Mutations in a nanobody designed against a secreted Rhodobacterales protein

Target, a secreted protein from Rhodobacterales (possibly a single domain of it): MPQFHRTAAAFLAAATIAAASPAIGFAGELAEGDQVIELQEWRQMTEGRTVHYSLAGRHWGREYFHADRDSATFVSADGDCVTAPWVYADGVFCFSYTGMDCFRHVRRGDMLLALPLGDGAEQVIERITTEPLSCEPPLSS

Starting nanobody: DVQLVESGGGLVQPGGSLRLSCAASESIPSDIVLAWYRQGPGEQRELVAVIRNPDIAMYADSVKGRFTISRDNAKNMVYLLMSNLRPEDTAVYYCNRFRYKPWGQGTQVTVSS

Predicted complex (target, then binder):
């Protein structure tokens, strides 16, 4: 779940407005009652599967979690594709897509969310499916 | 509990280089994520780089391509090689386990002409 297209804009906006952010509804912080999904549970949900994200109600991208290594492939709604390793500590996952993008995954009521650390909008996990993703171009026939 | 002590800070000119060191009191398992953070004047502490093992390192956008994190398990050391330094890299730099709350004293880096 990278913030590939938002990194520069989110930093600029948050530097100006972030002093009020939790009260104004910028995402990224835990809410009361959020249940953080830790490493073992996240792997059980996602290994060998593709997570589908929306942002503000619109399809944002898809992220395939490789089963045999700690890496993921993200394909944005615009078709940008990147594969990168990820690391985990204490409820936080960090991905090295274009920079270092760090998230918590939480249950909030019936929703699954990816909450960025620091600035940025929360992403909703709409569904998890089994098709893999790859950034390699298909072989010519 | 593993103690991590930062060193190697100093005054350097813009465009210069500096290597920070982080000495661990004992060996750290390869699956433990280690990190460098920094805090500039009047700023919040920010994550600069992380390393889990020699093959997995990640960098904040502001330092990618200029900084290199590395780990020497035989010496129980973590390093941050900083190149092409800019005045905005001026900060106290901290080494810690990623997401661990107790902080050391850090090491001051000042980039000034």
């Amino acid at each position: 779940m990278p913030q590939f297209h938002r990194t520069a804009a989110a930093f600029l906006a948050a530097a100006t407005i972030a002093a009020a952010s939790p009260a104004i509804g910028f995402a990224g912080e835990l809410a009361e009652g959020d249940q953080v999904i830790e490493l073992q549970e996240w792997r059980q949900m996602t290994e060998g599967r593709t997570v589908h994200y929306s942002l503000a109600g619109r399809h944002w991208g898809r992220e395939y979690f490789h089963a045999d290594r700690d890496s993921a492939t993200f394909v944005s709604a615009d078709g940008d594709c990147v594969t990168a390793p990820w690391v985990y500590a204490d409820g936080v996952f960090c991905f090295s897509y274009t920079g270092m993008d760090c998230f918590r995954h939480v249950r909030r009521g019936d929703m699954l969310l990816a909450l960025p650390l620091g600035d940025g909008a929360e992403q909703v996990i709409e569904r998890i499916t089994t098709e893999p993703l790859s950034c390699e171009p298909p072989l010519s026939s | 509990d593993v103690q991590l002590v930062e060193s190697g800070g100093g005054l350097v000119q813009p465009g210069g280089s500096l290597r920070l060191s982080c000495a661990a009191s004992e060996s750290i398992p390869s699956d433990i994520v280690l990190a460098w953070y920094r805090q500039g004047p009047g700023e919040q502490r920010e994550l600069v780089a992380v390393i889990r093992n020699p093959d997995i390192a990640m960098y904040a956008d502001s330092v990618k391509g200029r900084f290199t994190i590395s780990r020497d398990n035989a010496k129980n050391m973590v390093y941050l090689l900083m190149s092409n330094l800019r005045p905005e890299d001026t900060a106290v730099y901290y080494c810690n386990r990623f997401r661990y709350k107790p902080w050391g004293q850090g090491t001051q880096v000042t980039v000034s002409s």

The site is a largely nonpolar patch of target strands, including P85, V87, A89, V92 and C94, bordered by loops carrying D90 and M100. The nanobody approaches it mainly through CDR2 and CDR3. All structures and effects described here are computed, and none has been confirmed by experiment. Residues are numbered sequentially along each chain, without an antibody numbering scheme. Mutations are always in the binder, and each round is compared with the parent, the best design up to that point.

1. Y59→W in CDR2 is paired with F98→M in CDR3. Y59 makes a backbone hydrogen bond to target M100, and F98 rests on target A89, V92 and C94. The pair is predicted to be strongly damaging and is dropped. No reliable pose emerges, so the cause is uncertain, though flexible methionine may cover this patch less well than a flat ring.

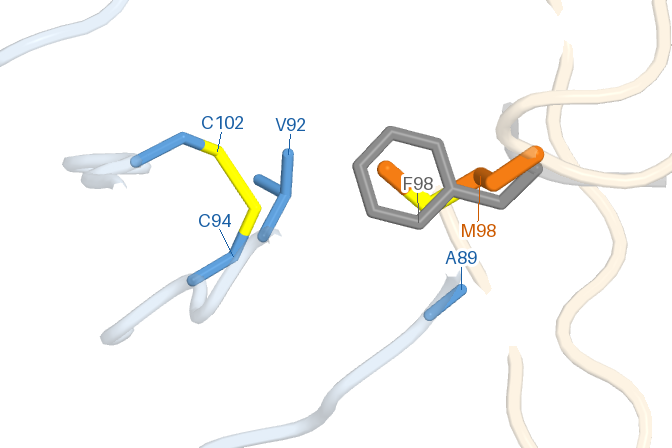
F98→M beside target A89, V92 and C94, with the old side chain gray, the new one orange and target residues blue. In every panel, a dashed line is a polar contact in that particular model; the text counts only contacts that most of the models share.

2. I56→L changes a CDR2 residue touching target P85. R99→P replaces a CDR3 arginine that lies along target A89, D90 and V92, forming a salt bridge with D90 but sitting near the like-charged R104. Together they are predicted to be advantageous and enter the parent. The pose shifts, and L56 now reaches target V87 as well. P99 keeps the three packing partners, adds target I24 and forms a backbone hydrogen bond with target G25, while framework Y37 and R45 also meet that segment. Loop stiffening and relief of repulsion may outweigh the lost salt bridge, but neither mutation is tested alone.

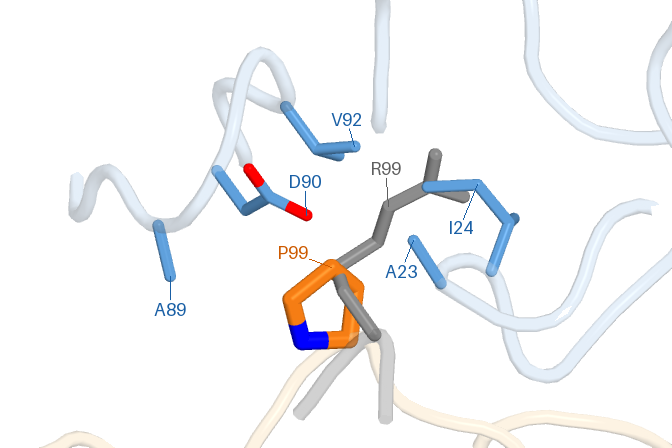
R99→P near target I24, A89, D90 and V92.

3. R52→K alters the CDR2 residue salt-bridged to target D70, and Y100→D replaces a CDR3 ring lying against target D90. This combination is predicted to be advantageous and is carried forward. K52 touches target V87 instead, binder M58 regains a contact with target F95, and the framework contacts with target G25 disappear. Because a salt bridge is lost and D100 brings like charge close to D90, the contacts do not readily explain the gain.

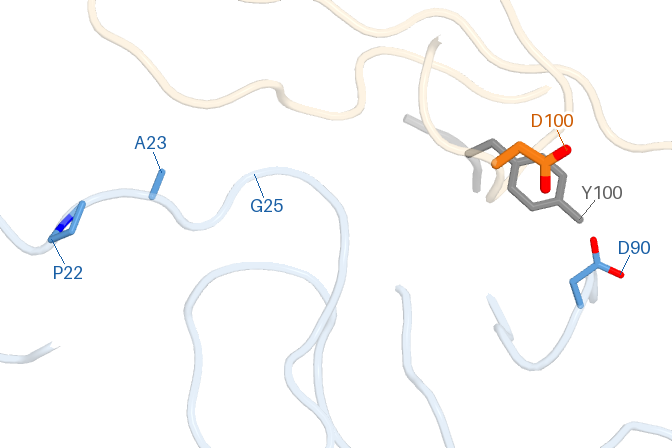
Y100→D near target G25 and D90.

4. Y59→L is combined with P99→I. Y59 holds the backbone bond to target M100, and P99 sits against target A89, D90 and V92. The change is predicted to be severely damaging, and the parent stands. L59 only grazes target G99 and M100, and I99 loses A89. Both anchoring regions appear to loosen.

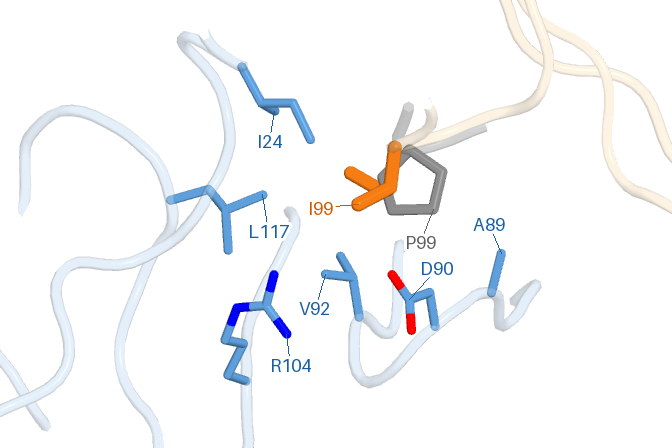
P99→I near target A89, D90 and V92.

5. F98→W enlarges the ring on target A89, V92 and C94, while D100→Y restores tyrosine in place of the acid near target D90. The variant is predicted to be highly damaging and is set aside. W98 keeps those partners and Y100 hydrogen-bonds to D90, but binder V33 leaves target A89, K52 leaves target V87, and the Y59 backbone bond breaks. Added bulk in CDR3 may push the other loops away.

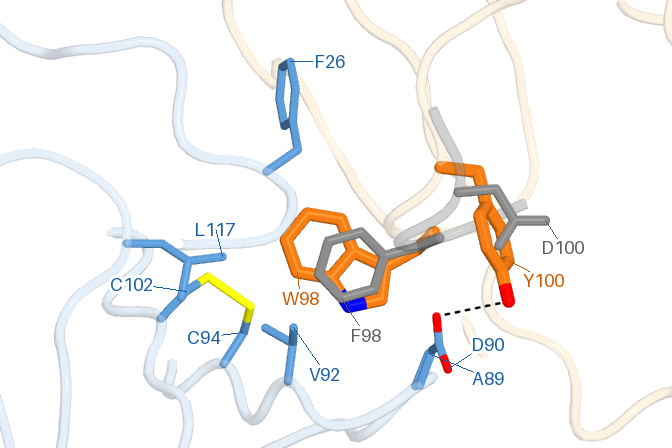
F98→W and D100→Y near target A89, D90, V92 and C94.

6. V33→T adds a hydroxyl to the CDR1 residue touching target A89, and F98→L removes the ring from target A89, V92 and C94. Predicted to be strongly damaging, the pair is discarded. The complex has no dependable pose. Greater polarity and a smaller side chain may both suit this nonpolar surface poorly.

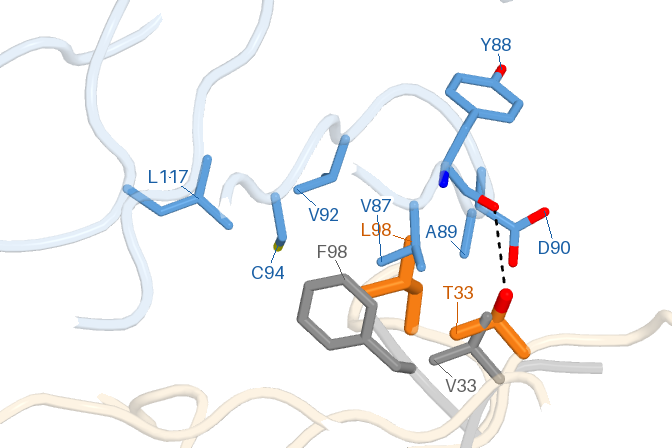
V33→T and F98→L near target A89, V92 and C94.

7. L34→M changes a CDR1 residue with no consistent target contact, and V50→I lengthens a CDR2 side chain touching target M100. The result is predicted to be advantageous and becomes the parent. I50 reaches target C94 as well as M100, while M34 stays off the interface. The extra carbon plausibly fills space between two sulfur-containing residues, although an indirect contribution from M34 remains possible.

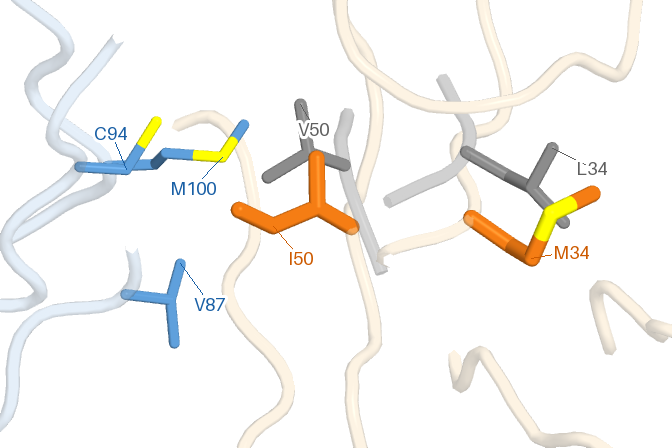
V50→I and L34→M, with target V87, C94 and M100.

8. L56→Y and M58→N both fall in CDR2. L56 covers target P85 and V87, and M58 spans target W86, V87, C94, F95, S96 and M100. The mutations are predicted to be severely damaging and are not kept. No convincing pose is found. A short, polar asparagine is probably a poor substitute for methionine here, and tyrosine may crowd the edge of the site.

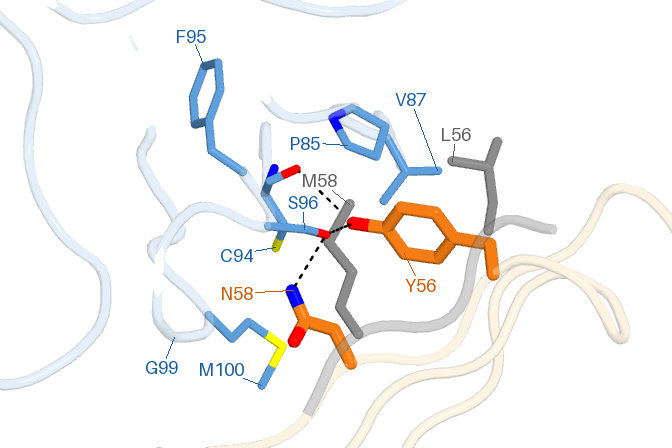
L56→Y and M58→N near target P85, V87, C94 and M100.

9. Y59→H and P99→Y replace the residue backbone-bonded to target M100 and the proline on target A89, D90 and V92. The outcome is predicted to be highly damaging, leaving the parent unchanged. H59 merely brushes target G99 and M100. Y99 hydrogen-bonds to target R104 but retains only D90 of the former partners, and binder F98 loses a contact with target L117 that it makes in the parent. The new polar bond seems not to repay these losses.

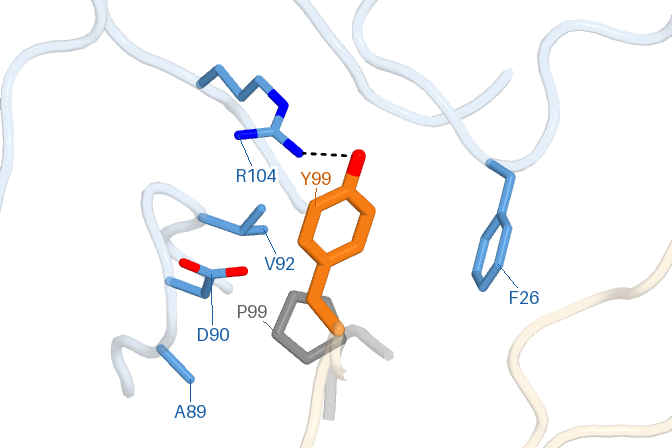
P99→Y near target D90, V92 and R104.

10. I50→V shortens the side chain on target C94 and M100, and M58→L branches the one stretching from target W86 to M100. The pair is predicted to be strongly damaging and is rejected. V50 loses C94 and L58 loses W86. Framework K64 also gives up its hydrogen bond to the backbone of target T98, and binder F98 leaves target L117. Side-chain reach appears to matter here, beyond hydrophobicity alone.

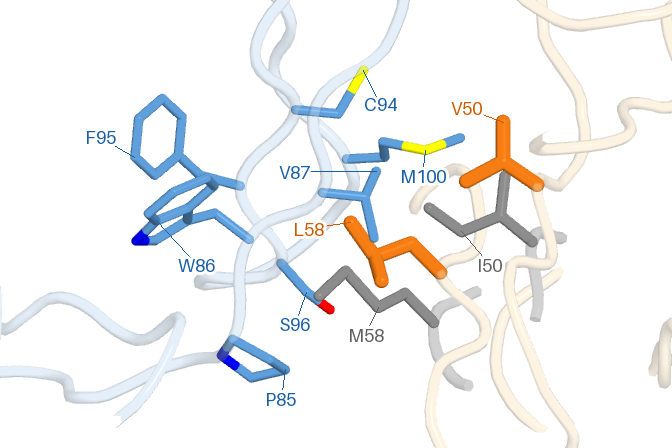
I50→V and M58→L near target W86, C94 and M100.

11. R97→K changes a CDR3 residue without steady target contacts, and P99→A removes the ring lying on target A89, D90 and V92. This variant is predicted to be severely damaging and goes no further. K97 remains off the interface, and A99 touches target F26 instead. Binder V33 and F98 lose target A89 and L117, respectively, suggesting that the loops settle differently.

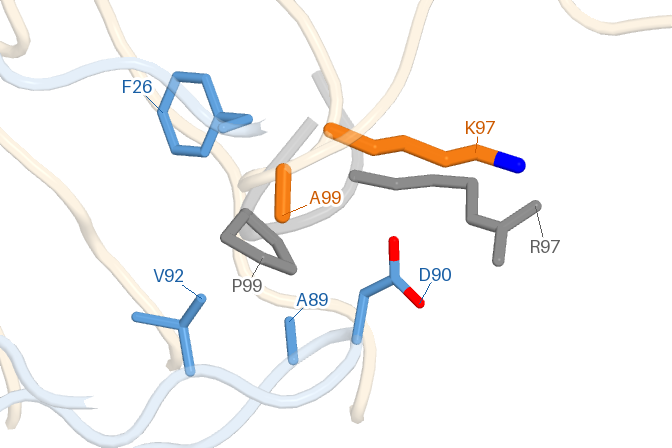
P99→A and R97→K, with target F26, A89, D90 and V92.

12. Y59→F removes the hydroxyl from the residue backbone-bonded to target M100, and P99→F replaces the proline on target A89, D90 and V92. Together they are predicted to be highly damaging, so the parent is retained. F59 preserves the backbone bond. F99 contacts target V92 and L117, while binder F98 loses L117 and V33 loses target A89. These changes point toward position 99, without isolating it.

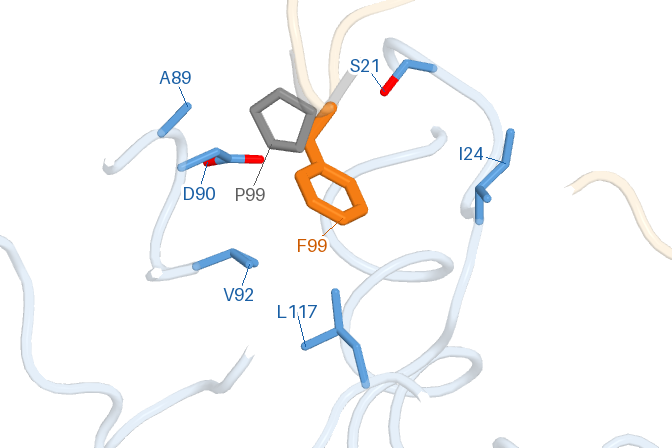
P99→F near target A89, V92 and L117.

13. F98→M and P99→A alter adjacent CDR3 residues that together cover target A89, D90, V92, C94 and L117. The double mutation is predicted to be strongly damaging and is dropped. M98 misses L117, and A99 scarcely reaches D90. Removing both rings probably leaves a more flexible loop that covers less surface.

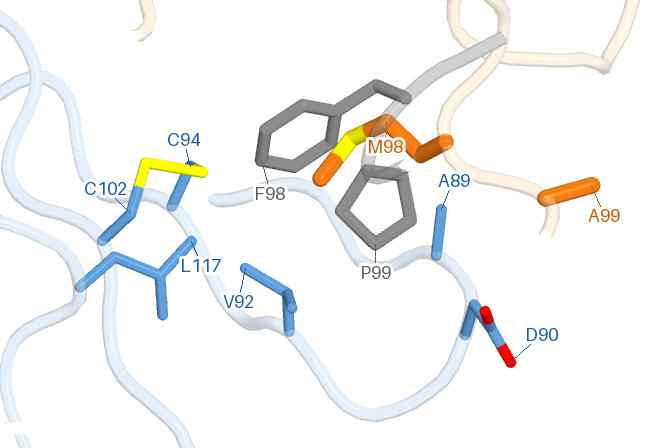
F98→M and P99→A near target A89, D90, V92 and L117.

14. P54→G changes a CDR2 residue with no stable target contact, and P99→T places a hydroxyl at the position touching target A89, D90 and V92. The pair is predicted to be severely damaging and is not adopted. G54 makes no lasting contact. T99 hydrogen-bonds to D90 but loses A89, and binder F98 leaves target L117. Removing two prolines may cost rigidity in both loops.

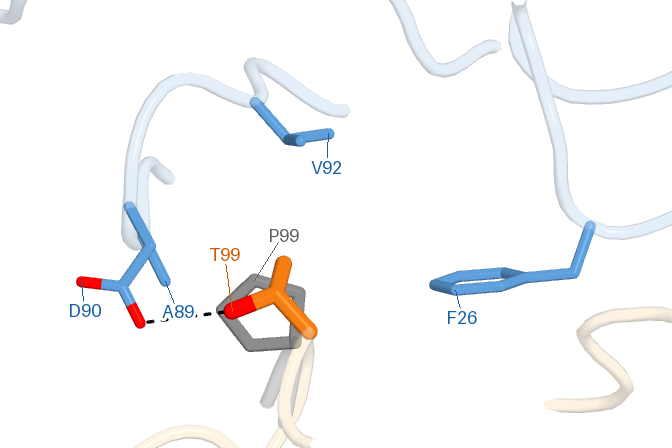
P99→T near target A89, D90 and V92.

15. I50→E introduces an acid at the position touching target C94 and M100, while M58→I branches the side chain lying across target W86, V87 and C94 to S96. Predicted to be highly damaging, the variant is discarded. Its pose cannot be assigned with confidence. Burying a charge against nonpolar residues is a likely cost, and isoleucine may lack methionine's reach.

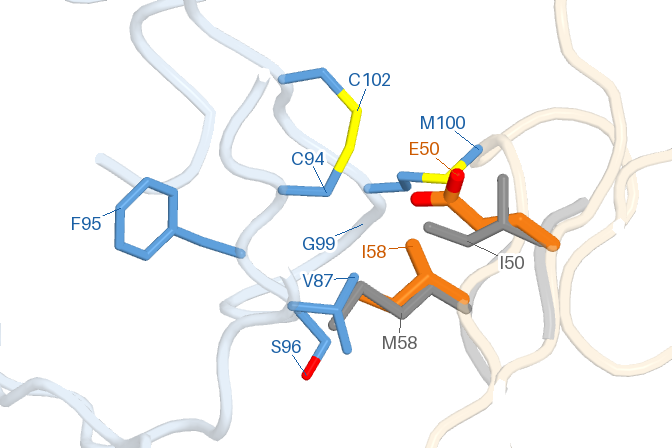
I50→E and M58→I near target V87, C94 and M100.

16. M58→W enlarges the residue spanning the target strands around V87 and C94, and Y59→V shrinks the one backbone-bonded to target M100. The combination is predicted to be strongly damaging, and the parent stays. No reliable pose results. A rigid indole may be unable to follow the surface as methionine does, though valine could also be responsible.

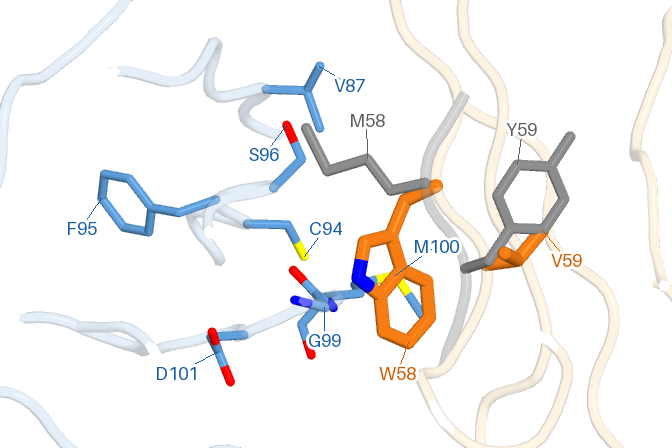
M58→W and Y59→V near target V87, C94 and M100.

17. V33→L enlarges the residue on target A89, and F98→V shrinks the one on target A89, V92, C94 and L117. The exchange is predicted to be severely damaging and is rejected. The model gives no trustworthy pose, and extra volume in CDR1 apparently cannot replace the CDR3 ring.

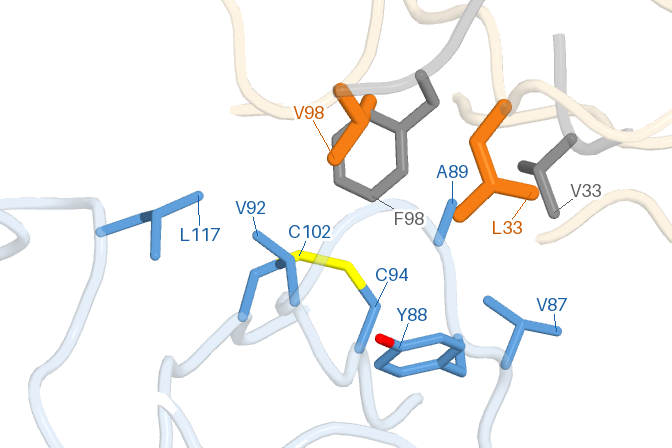
V33→L and F98→V near target A89, V92, C94 and L117.

The best design is the parent from round 7, carrying L34→M, V50→I, R52→K, I56→L, R99→P and Y100→D. It is predicted to be far better than the starting nanobody, and its interface is modelled with confidence.

Final nanobody: DVQLVESGGGLVQPGGSLRLSCAASESIPSDIVMAWYRQGPGEQRELVAIIKNPDLAMYADSVKGRFTISRDNAKNMVYLLMSNLRPEDTAVYYCNRFPDKPWGQGTQVTVSS

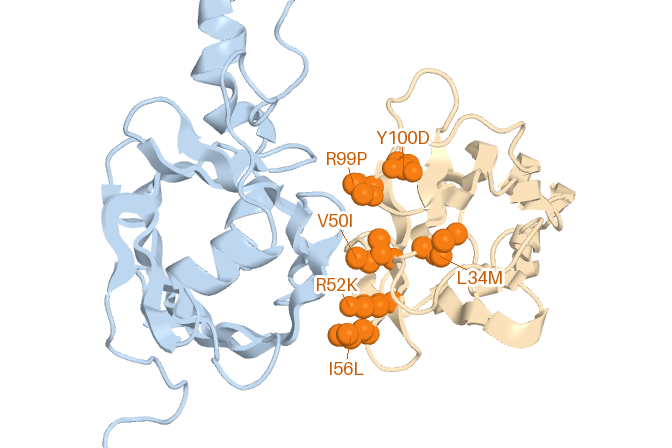
The final complex, with the target pale blue, the binder pale orange and side chains that differ from the start as orange spheres.

For this target, the predictions favor closely fitted nonpolar side chains in two regions. In CDR2, long, flexible M58 crosses the target strands, I50 reaches target C94 and M100, and L56 covers target P85 and V87. Framework L47 adds packing against target M100, and the Y59 backbone and K64 hydrogen-bond to that target loop. In CDR3, the favored pair is a phenyl ring at 98, over target A89, V92, C94 and L117, and a compact, rigid proline at 99. Small, nonpolar V33 supports them from CDR1.

The predictions disfavor variants that replace M58, Y59, F98 or P99, or that put charge at position 50. New hydrogen bonds to target D90 or R104 do not rescue variants that lose packing, and the best design manages without the original salt bridges. Because every round changes two residues, these preferences for individual positions remain inferences.